Scientist: The target is the endoribonuclease YbeY: MSVNIQIATKSDEVPRPEDIRRWAEHALDLCAEEMAMTVRVVGIEEGTELNERWRKGTGPTNVLAFCIDDLEISPPLLGDVVICAPVVDMEAHRDGKVANAHWAHLVIHGTLHLLGYNHVDPIDAEKMEQLERELLHDLRYPDPYI

The starting design is a 64-residue minibinder: MILKITKKSFKKLREAAGEKLDIFVVEIDDDNVYLNVDPEPGINLLDFLSEVFRKKGLLKLKDV

A model of the two together, with the target as the first chain:
């Protein structure tokens, strides 16, 4: 597995790149073949710009997943997971979650979207959420959906 | 690490990324182009592509 980590913010509450890589690789290990992706950690300004440009949202959001489609590359180049650190940290504080547990969940969540999982309908949502619980449990993190 | 990409996909990627993509090419055969992810210290294909795609809008946003 090849997980490229980019820290594009000065926040001191960002998890270590090794931990982010470990979380993403754990999700990628669902697949038998080697894969490549990027996790980019951003601040409010870039997070807002990307969310407004791409989702037409207002302000930043916690995670965006950008998939590279229609390329025949081996090993597969999946795309980018972009995480807005200030939003993630605010959510963890607001909801009484351990910071690294919330970060791990969002890294895994974004990675599963690059792998083609979704939660558009209830069946797909339950399948994806159960997989997230299992992956986080393997890493010794609590169920994020309680 | 070496990525193998079809000539068709390489053409599409190069149209998006520009001629600077060529610095990563190490071999071309009848059907494929081979890219070195780390051709030199401090130069990484994944960093290059991430920056290009975010600025050029060549990624597909997934629902999260």

Where do they meet?

Colleague: The binder's first strand pairs with the target's Glu72 to Ser74, while its third helix lies across a sheet bearing the target's Asn4, Gln6, Thr38 and Asp80. Its tail follows the target's Ala65 to Cys67, ending near target His113. All structures and binding effects here are inferred by computation, not measured.

Scientist: Does F53L in the binder weaken binding?

Colleague: No, predicted binding looks unaffected. From the third helix, either side chain rests against the target's Ile68, so that hydrophobic contact apparently needs no ring. The starting design remains our template, the best design so far, on which each variant is built.

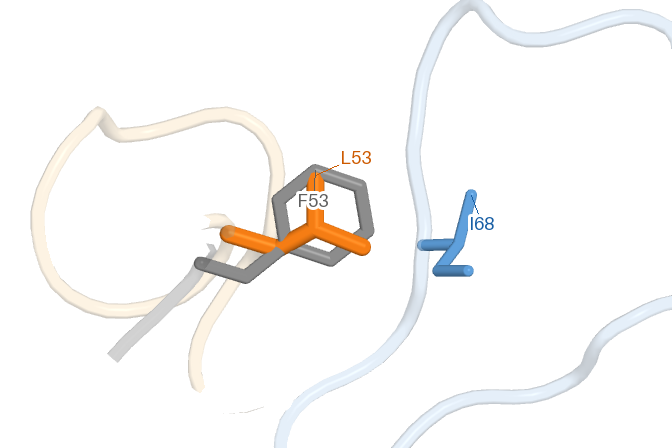
F53L beside target Ile68, with the old side chain gray, the new one orange and the target residue blue. In every panel, a dashed line is a polar contact in that particular model; the text counts only contacts that most of the models share.

Scientist: Would you agree that I2N makes a better binder?

Colleague: No, it's predicted to be about equal. Isoleucine and asparagine at this first-strand position both merely graze the target's Ser74 and Pro75, which probably explains why polarity matters little. The template keeps Ile2.

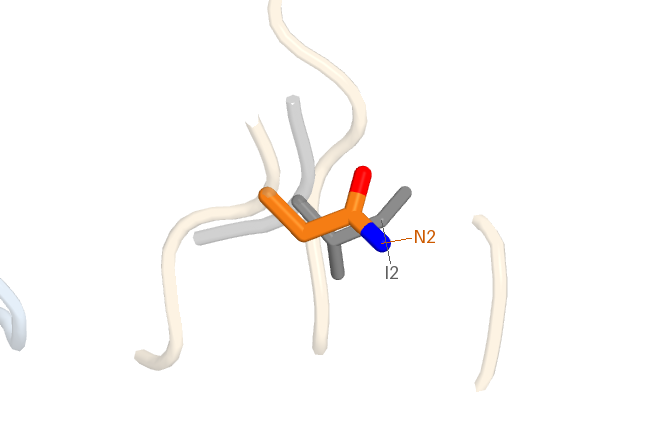
I2N, with no target residue near enough to be drawn.

Scientist: Suppose L3F goes in. What happens to binding?

Colleague: Predicted binding increases. Leucine on the first strand contacts the target's Ile73 and Pro75; phenylalanine keeps both and also reaches target Ala36. The larger ring plausibly fills this hydrophobic patch better, although binder Lys12 loses contact with target Leu71. This variant becomes the template.

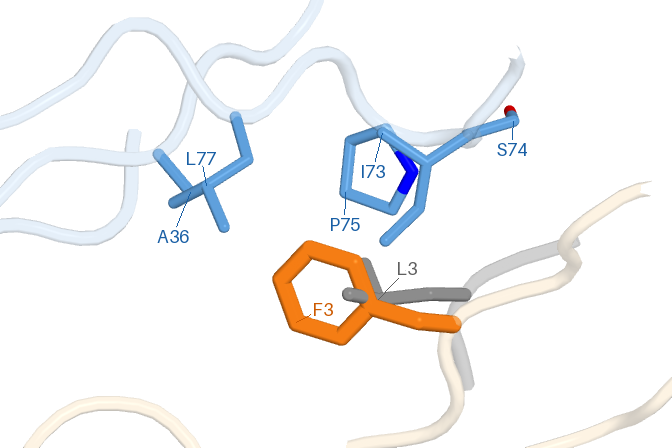
L3F among target Ala36, Ile73, Ser74, Pro75 and Leu77.

Scientist: Explain what L46M does to binding.

Colleague: It leaves modelled binding unchanged. On the third helix, leucine touches the target's Asn4 and Leu77. Methionine keeps Asn4 but exchanges Leu77 for target Ala36 and Met37. That looks like an even trade, and the template retains Leu46.

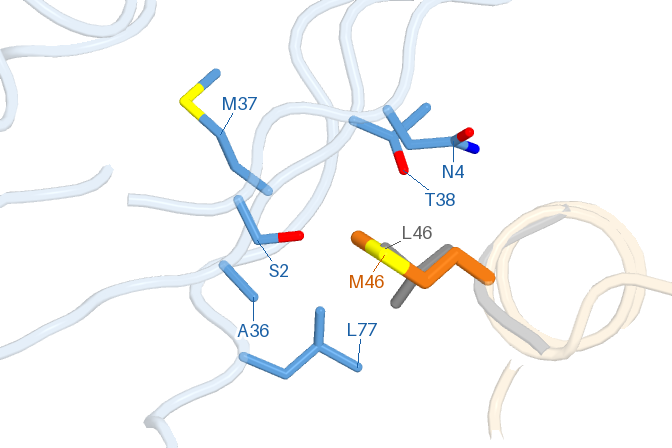
L46M with target Asn4, Ala36, Met37 and Leu77 among its neighbours.

Scientist: Does the K4R variant hold the target more tightly?

Colleague: Seemingly not; its predicted grip stays similar. This first-strand residue forms a backbone-to-backbone hydrogen bond with target Ser74, which arginine makes just as lysine does. The substitution isn't carried forward.

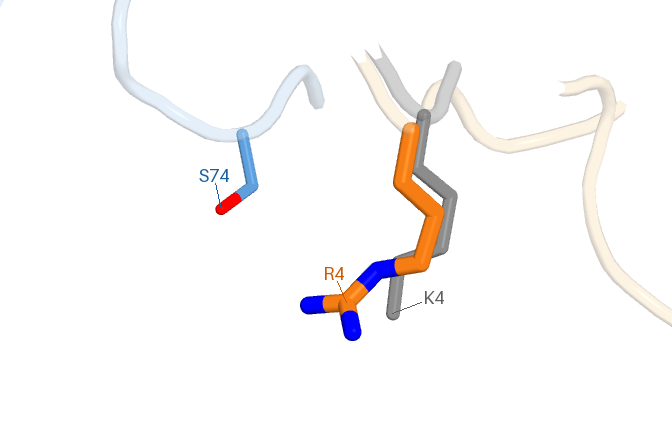
K4R next to target Ser74.

Scientist: Tell me whether the L46Y variant gains or loses affinity.

Colleague: It loses predicted affinity. Tyrosine keeps leucine's contacts with target Asn4 and Leu77, reaches target Ala36 and hydrogen-bonds to target Ser2. Nearby, however, binder Ser50 loses its hydrogen bond to target Thr38. Since flexible methionine is tolerated, the rigid, bulky ring may disturb how the helix sits. The binder keeps Leu46.

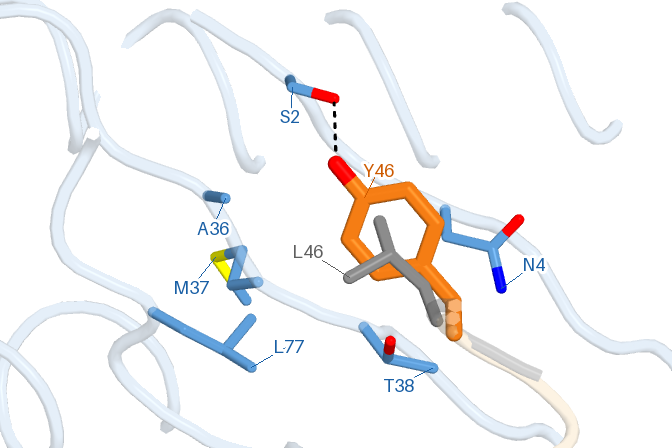
L46Y surrounded by target Ser2, Asn4, Ala36, Met37, Thr38 and Leu77.

Scientist: Does K4E weaken binding?

Colleague: No, computed binding is much the same. The backbone hydrogen bond to target Ser74 survives the charge reversal. With lysine, arginine and glutamate all comparable, the main chain seems to do the work here. Lys4 stays in the template.

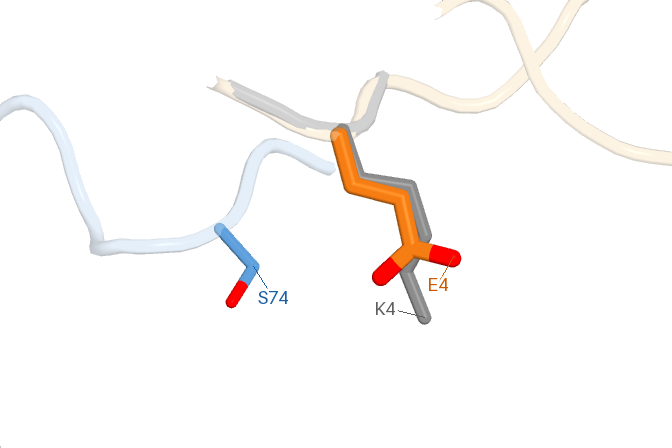
K4E alongside target Ser74.

Scientist: Here's a claim: the K60M variant binds better than the template. Agree or disagree?

Colleague: Disagree; the predictions put them about level. In the binder's tail, both residues pair with the backbone of target Cys67 and lean on target Asp69. Lysine's positive charge appears to add little despite that acidic neighbour. The template is unchanged.

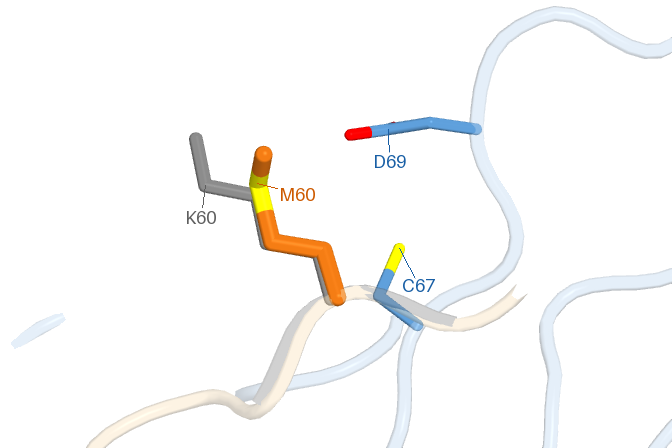
K60M beside target Cys67 and Asp69.

Scientist: If D63G is introduced, what happens to binding?

Colleague: It's expected to stay put. This tail residue's backbone hydrogen bond switches from target His113 to target Ala65, and binder Val64 gains contacts with the target's Arg55, His109 and His113. Other contacts disappear, including binder Leu61 against target Trp54. Glycine's flexibility may allow a rearrangement whose gains and losses cancel. The binder retains Asp63.

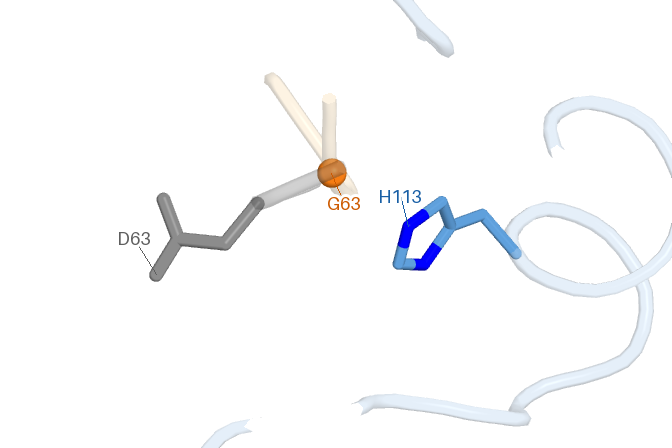
D63G near target His113.

Scientist: What does L59F do to binding?

Colleague: It enhances predicted binding. In the loop after the third helix, leucine lies against the target's Phe66 and Ile68, whereas phenylalanine meets the target's Trp54 and Phe66. Setting a ring against these aromatic side chains probably improves packing, even though binder Lys60 loses contact with target Asp69. L59F joins L3F in the template.

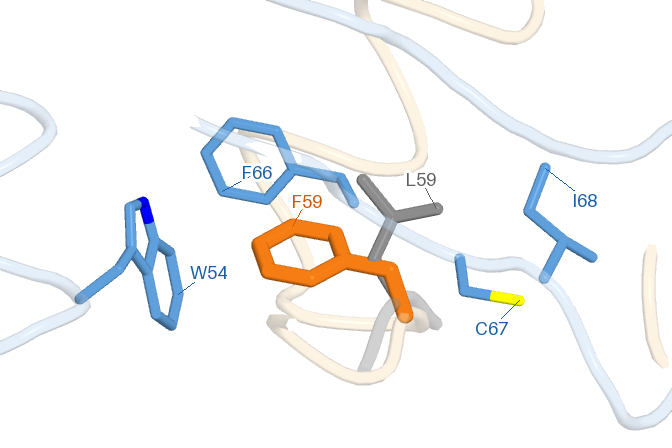
L59F with target Trp54, Phe66, Cys67 and Ile68.

Scientist: Does the D63T variant hold on more tightly?

Colleague: Apparently not; the modelled grip is similar. Threonine preserves aspartate's backbone hydrogen bond to target His113, with some contacts shifting elsewhere. Together with the glycine result, this suggests the side chain contributes little. The substitution is left out.

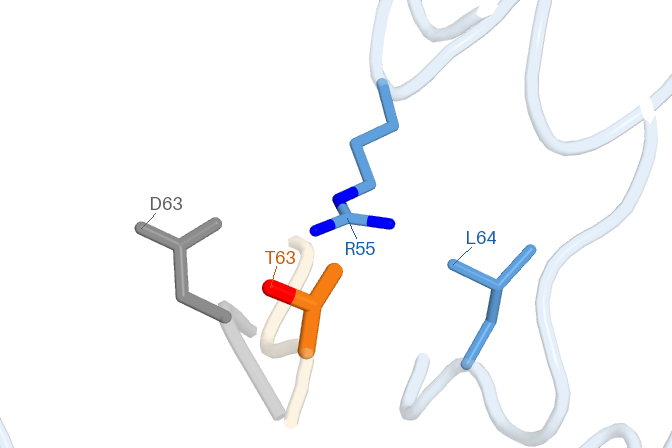
D63T near target Arg55 and Leu64.

Scientist: Does the R54F variant gain or lose affinity?

Colleague: It's predicted to gain affinity. In the template, this third-helix arginine touches target Leu50 and forms a salt bridge with target Asp80, but also presses against the like-charged target Arg40. Phenylalanine nestles among the target's Leu50, Trp54, Phe66 and Asp80, and its backbone hydrogen-bonds to target Arg53. Better hydrophobic packing and relief from repulsion plausibly outweigh losing the salt bridge and the bond from binder Ser50 to target Thr38. R54F enters the template.

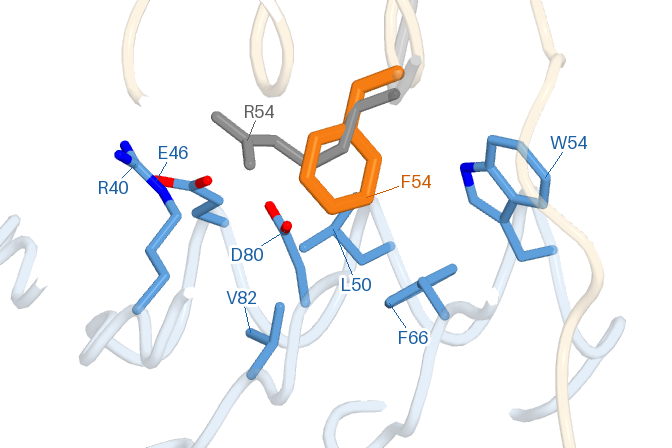
R54F amid target Arg40, Leu50, Trp54, Phe66 and Asp80.

Scientist: Does I5L weaken binding?

Colleague: Yes, in the prediction it does. Both isomers contact target Ile73 from the first strand, so the local contacts don't explain it. Farther away, binder Phe54 loses its contact with target Trp54 and its hydrogen bond to target Arg53. Isoleucine's branching near the backbone suits strands and may help position the binder, but that is conjecture. The template keeps Ile5.

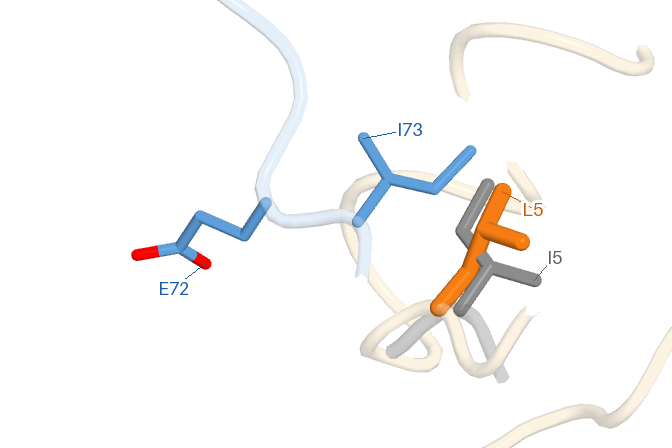
I5L beside target Glu72 and Ile73.

Scientist: Agree or disagree: F59Y improves on the template?

Colleague: Disagree; it's predicted to bind worse. In the current template, binder Phe59 touches the target's Trp54, Phe66, Ile68 and Asp80. Tyrosine keeps them all and adds a hydrogen bond to Asp80. Stripping water from a hydroxyl in such hydrophobic surroundings may cost more than that bond returns. Phe59 stays.

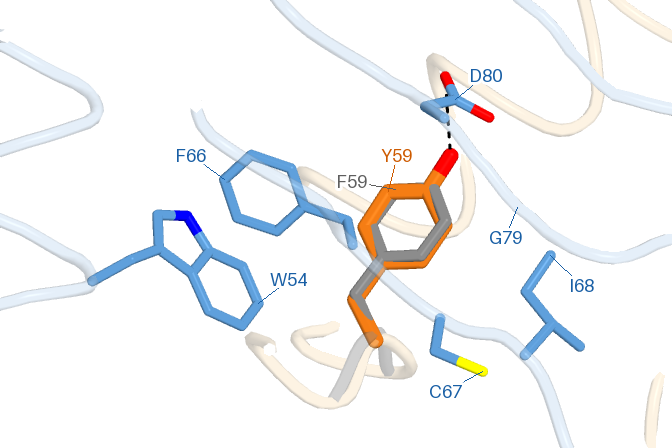
F59Y amid target Trp54, Phe66, Ile68 and Asp80.

Scientist: What happens to binding with L49I?

Colleague: Computed binding holds steady. Leucine on the third helix only brushes target Leu77, while isoleucine sits more firmly against it. Contacts also appear elsewhere, including a salt bridge from binder Lys12 to target Asp70. Why these bring no clear benefit isn't evident, and the template retains Leu49.

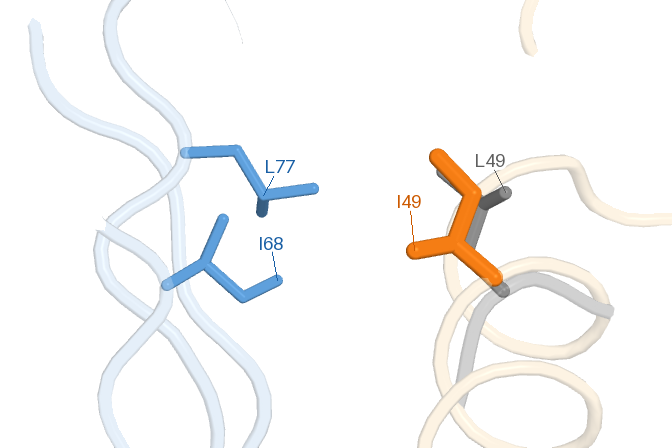
L49I with target Ile68 and Leu77.

Scientist: Explain how M1N affects binding.

Colleague: It leaves predicted binding about the same. The binder's first residue goes from resting on target Ser2 and Pro75 to just skimming Ser2. Packing at this chain end is presumably worth little. The substitution isn't adopted.

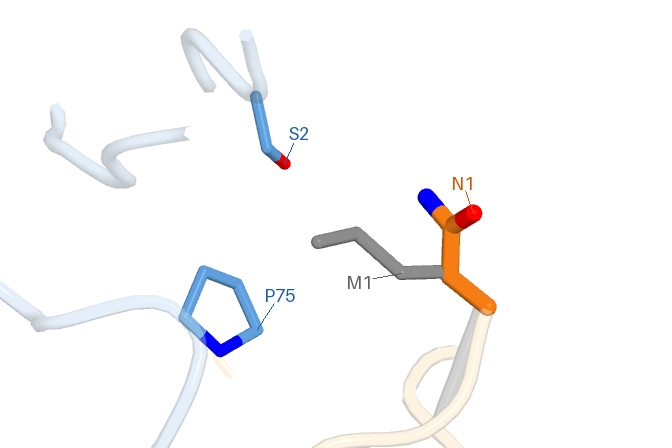
M1N near target Ser2 and Pro75.

Scientist: Which design is best overall?

Colleague: The one carrying L3F, R54F and L59F, which is predicted to bind far better than the starting design and has a confidently modelled interface. Its sequence is: MIFKITKKSFKKLREAAGEKLDIFVVEIDDDNVYLNVDPEPGINLLDFLSEVFFKKGLFKLKDV

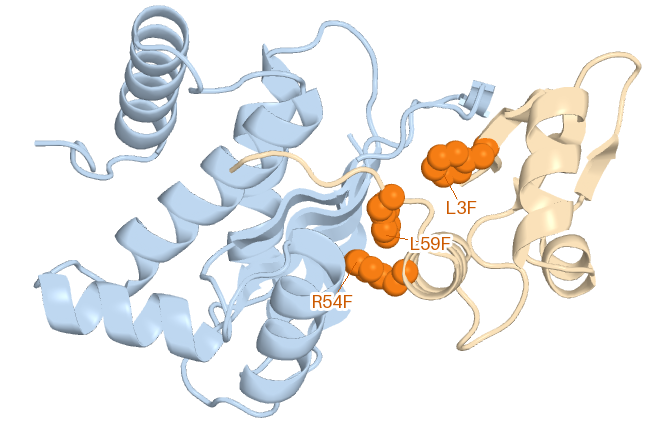
The final complex, with the target pale blue, the binder pale orange and the side chains from L3F, R54F and L59F as orange spheres.

Scientist: So what does this target want from a binder?

Colleague: The predictions favor phenylalanine on two largely hydrophobic patches. Binder position 3 covers the target's Ala36, Ile73 and Pro75, while binder positions 54 and 59 share the target's Trp54 and Phe66, alongside binder Leu61.

Backbone pairing frames those patches, joining binder residues 4 and 6 to target Ser74 and Glu72, and binder residues 60 and 62 to target Cys67 and Ala65. Binder Asp47 and Ser50 add hydrogen bonds to the target's sheet, though no variant tests their side chains. Position 5 in the binder prefers isoleucine to leucine, 46 accepts leucine or methionine, and 53 accepts phenylalanine or leucine. Binder positions 1, 2, 4, 49, 60 and 63 tolerate the substitutions tried.

The predictions argue against tyrosine at binder positions 46 and 59, and against keeping arginine at 54 beside the target's Arg40. An extra hydrogen bond is no guarantee of better predicted binding here; a nonpolar ring that fits its patch is the favored choice.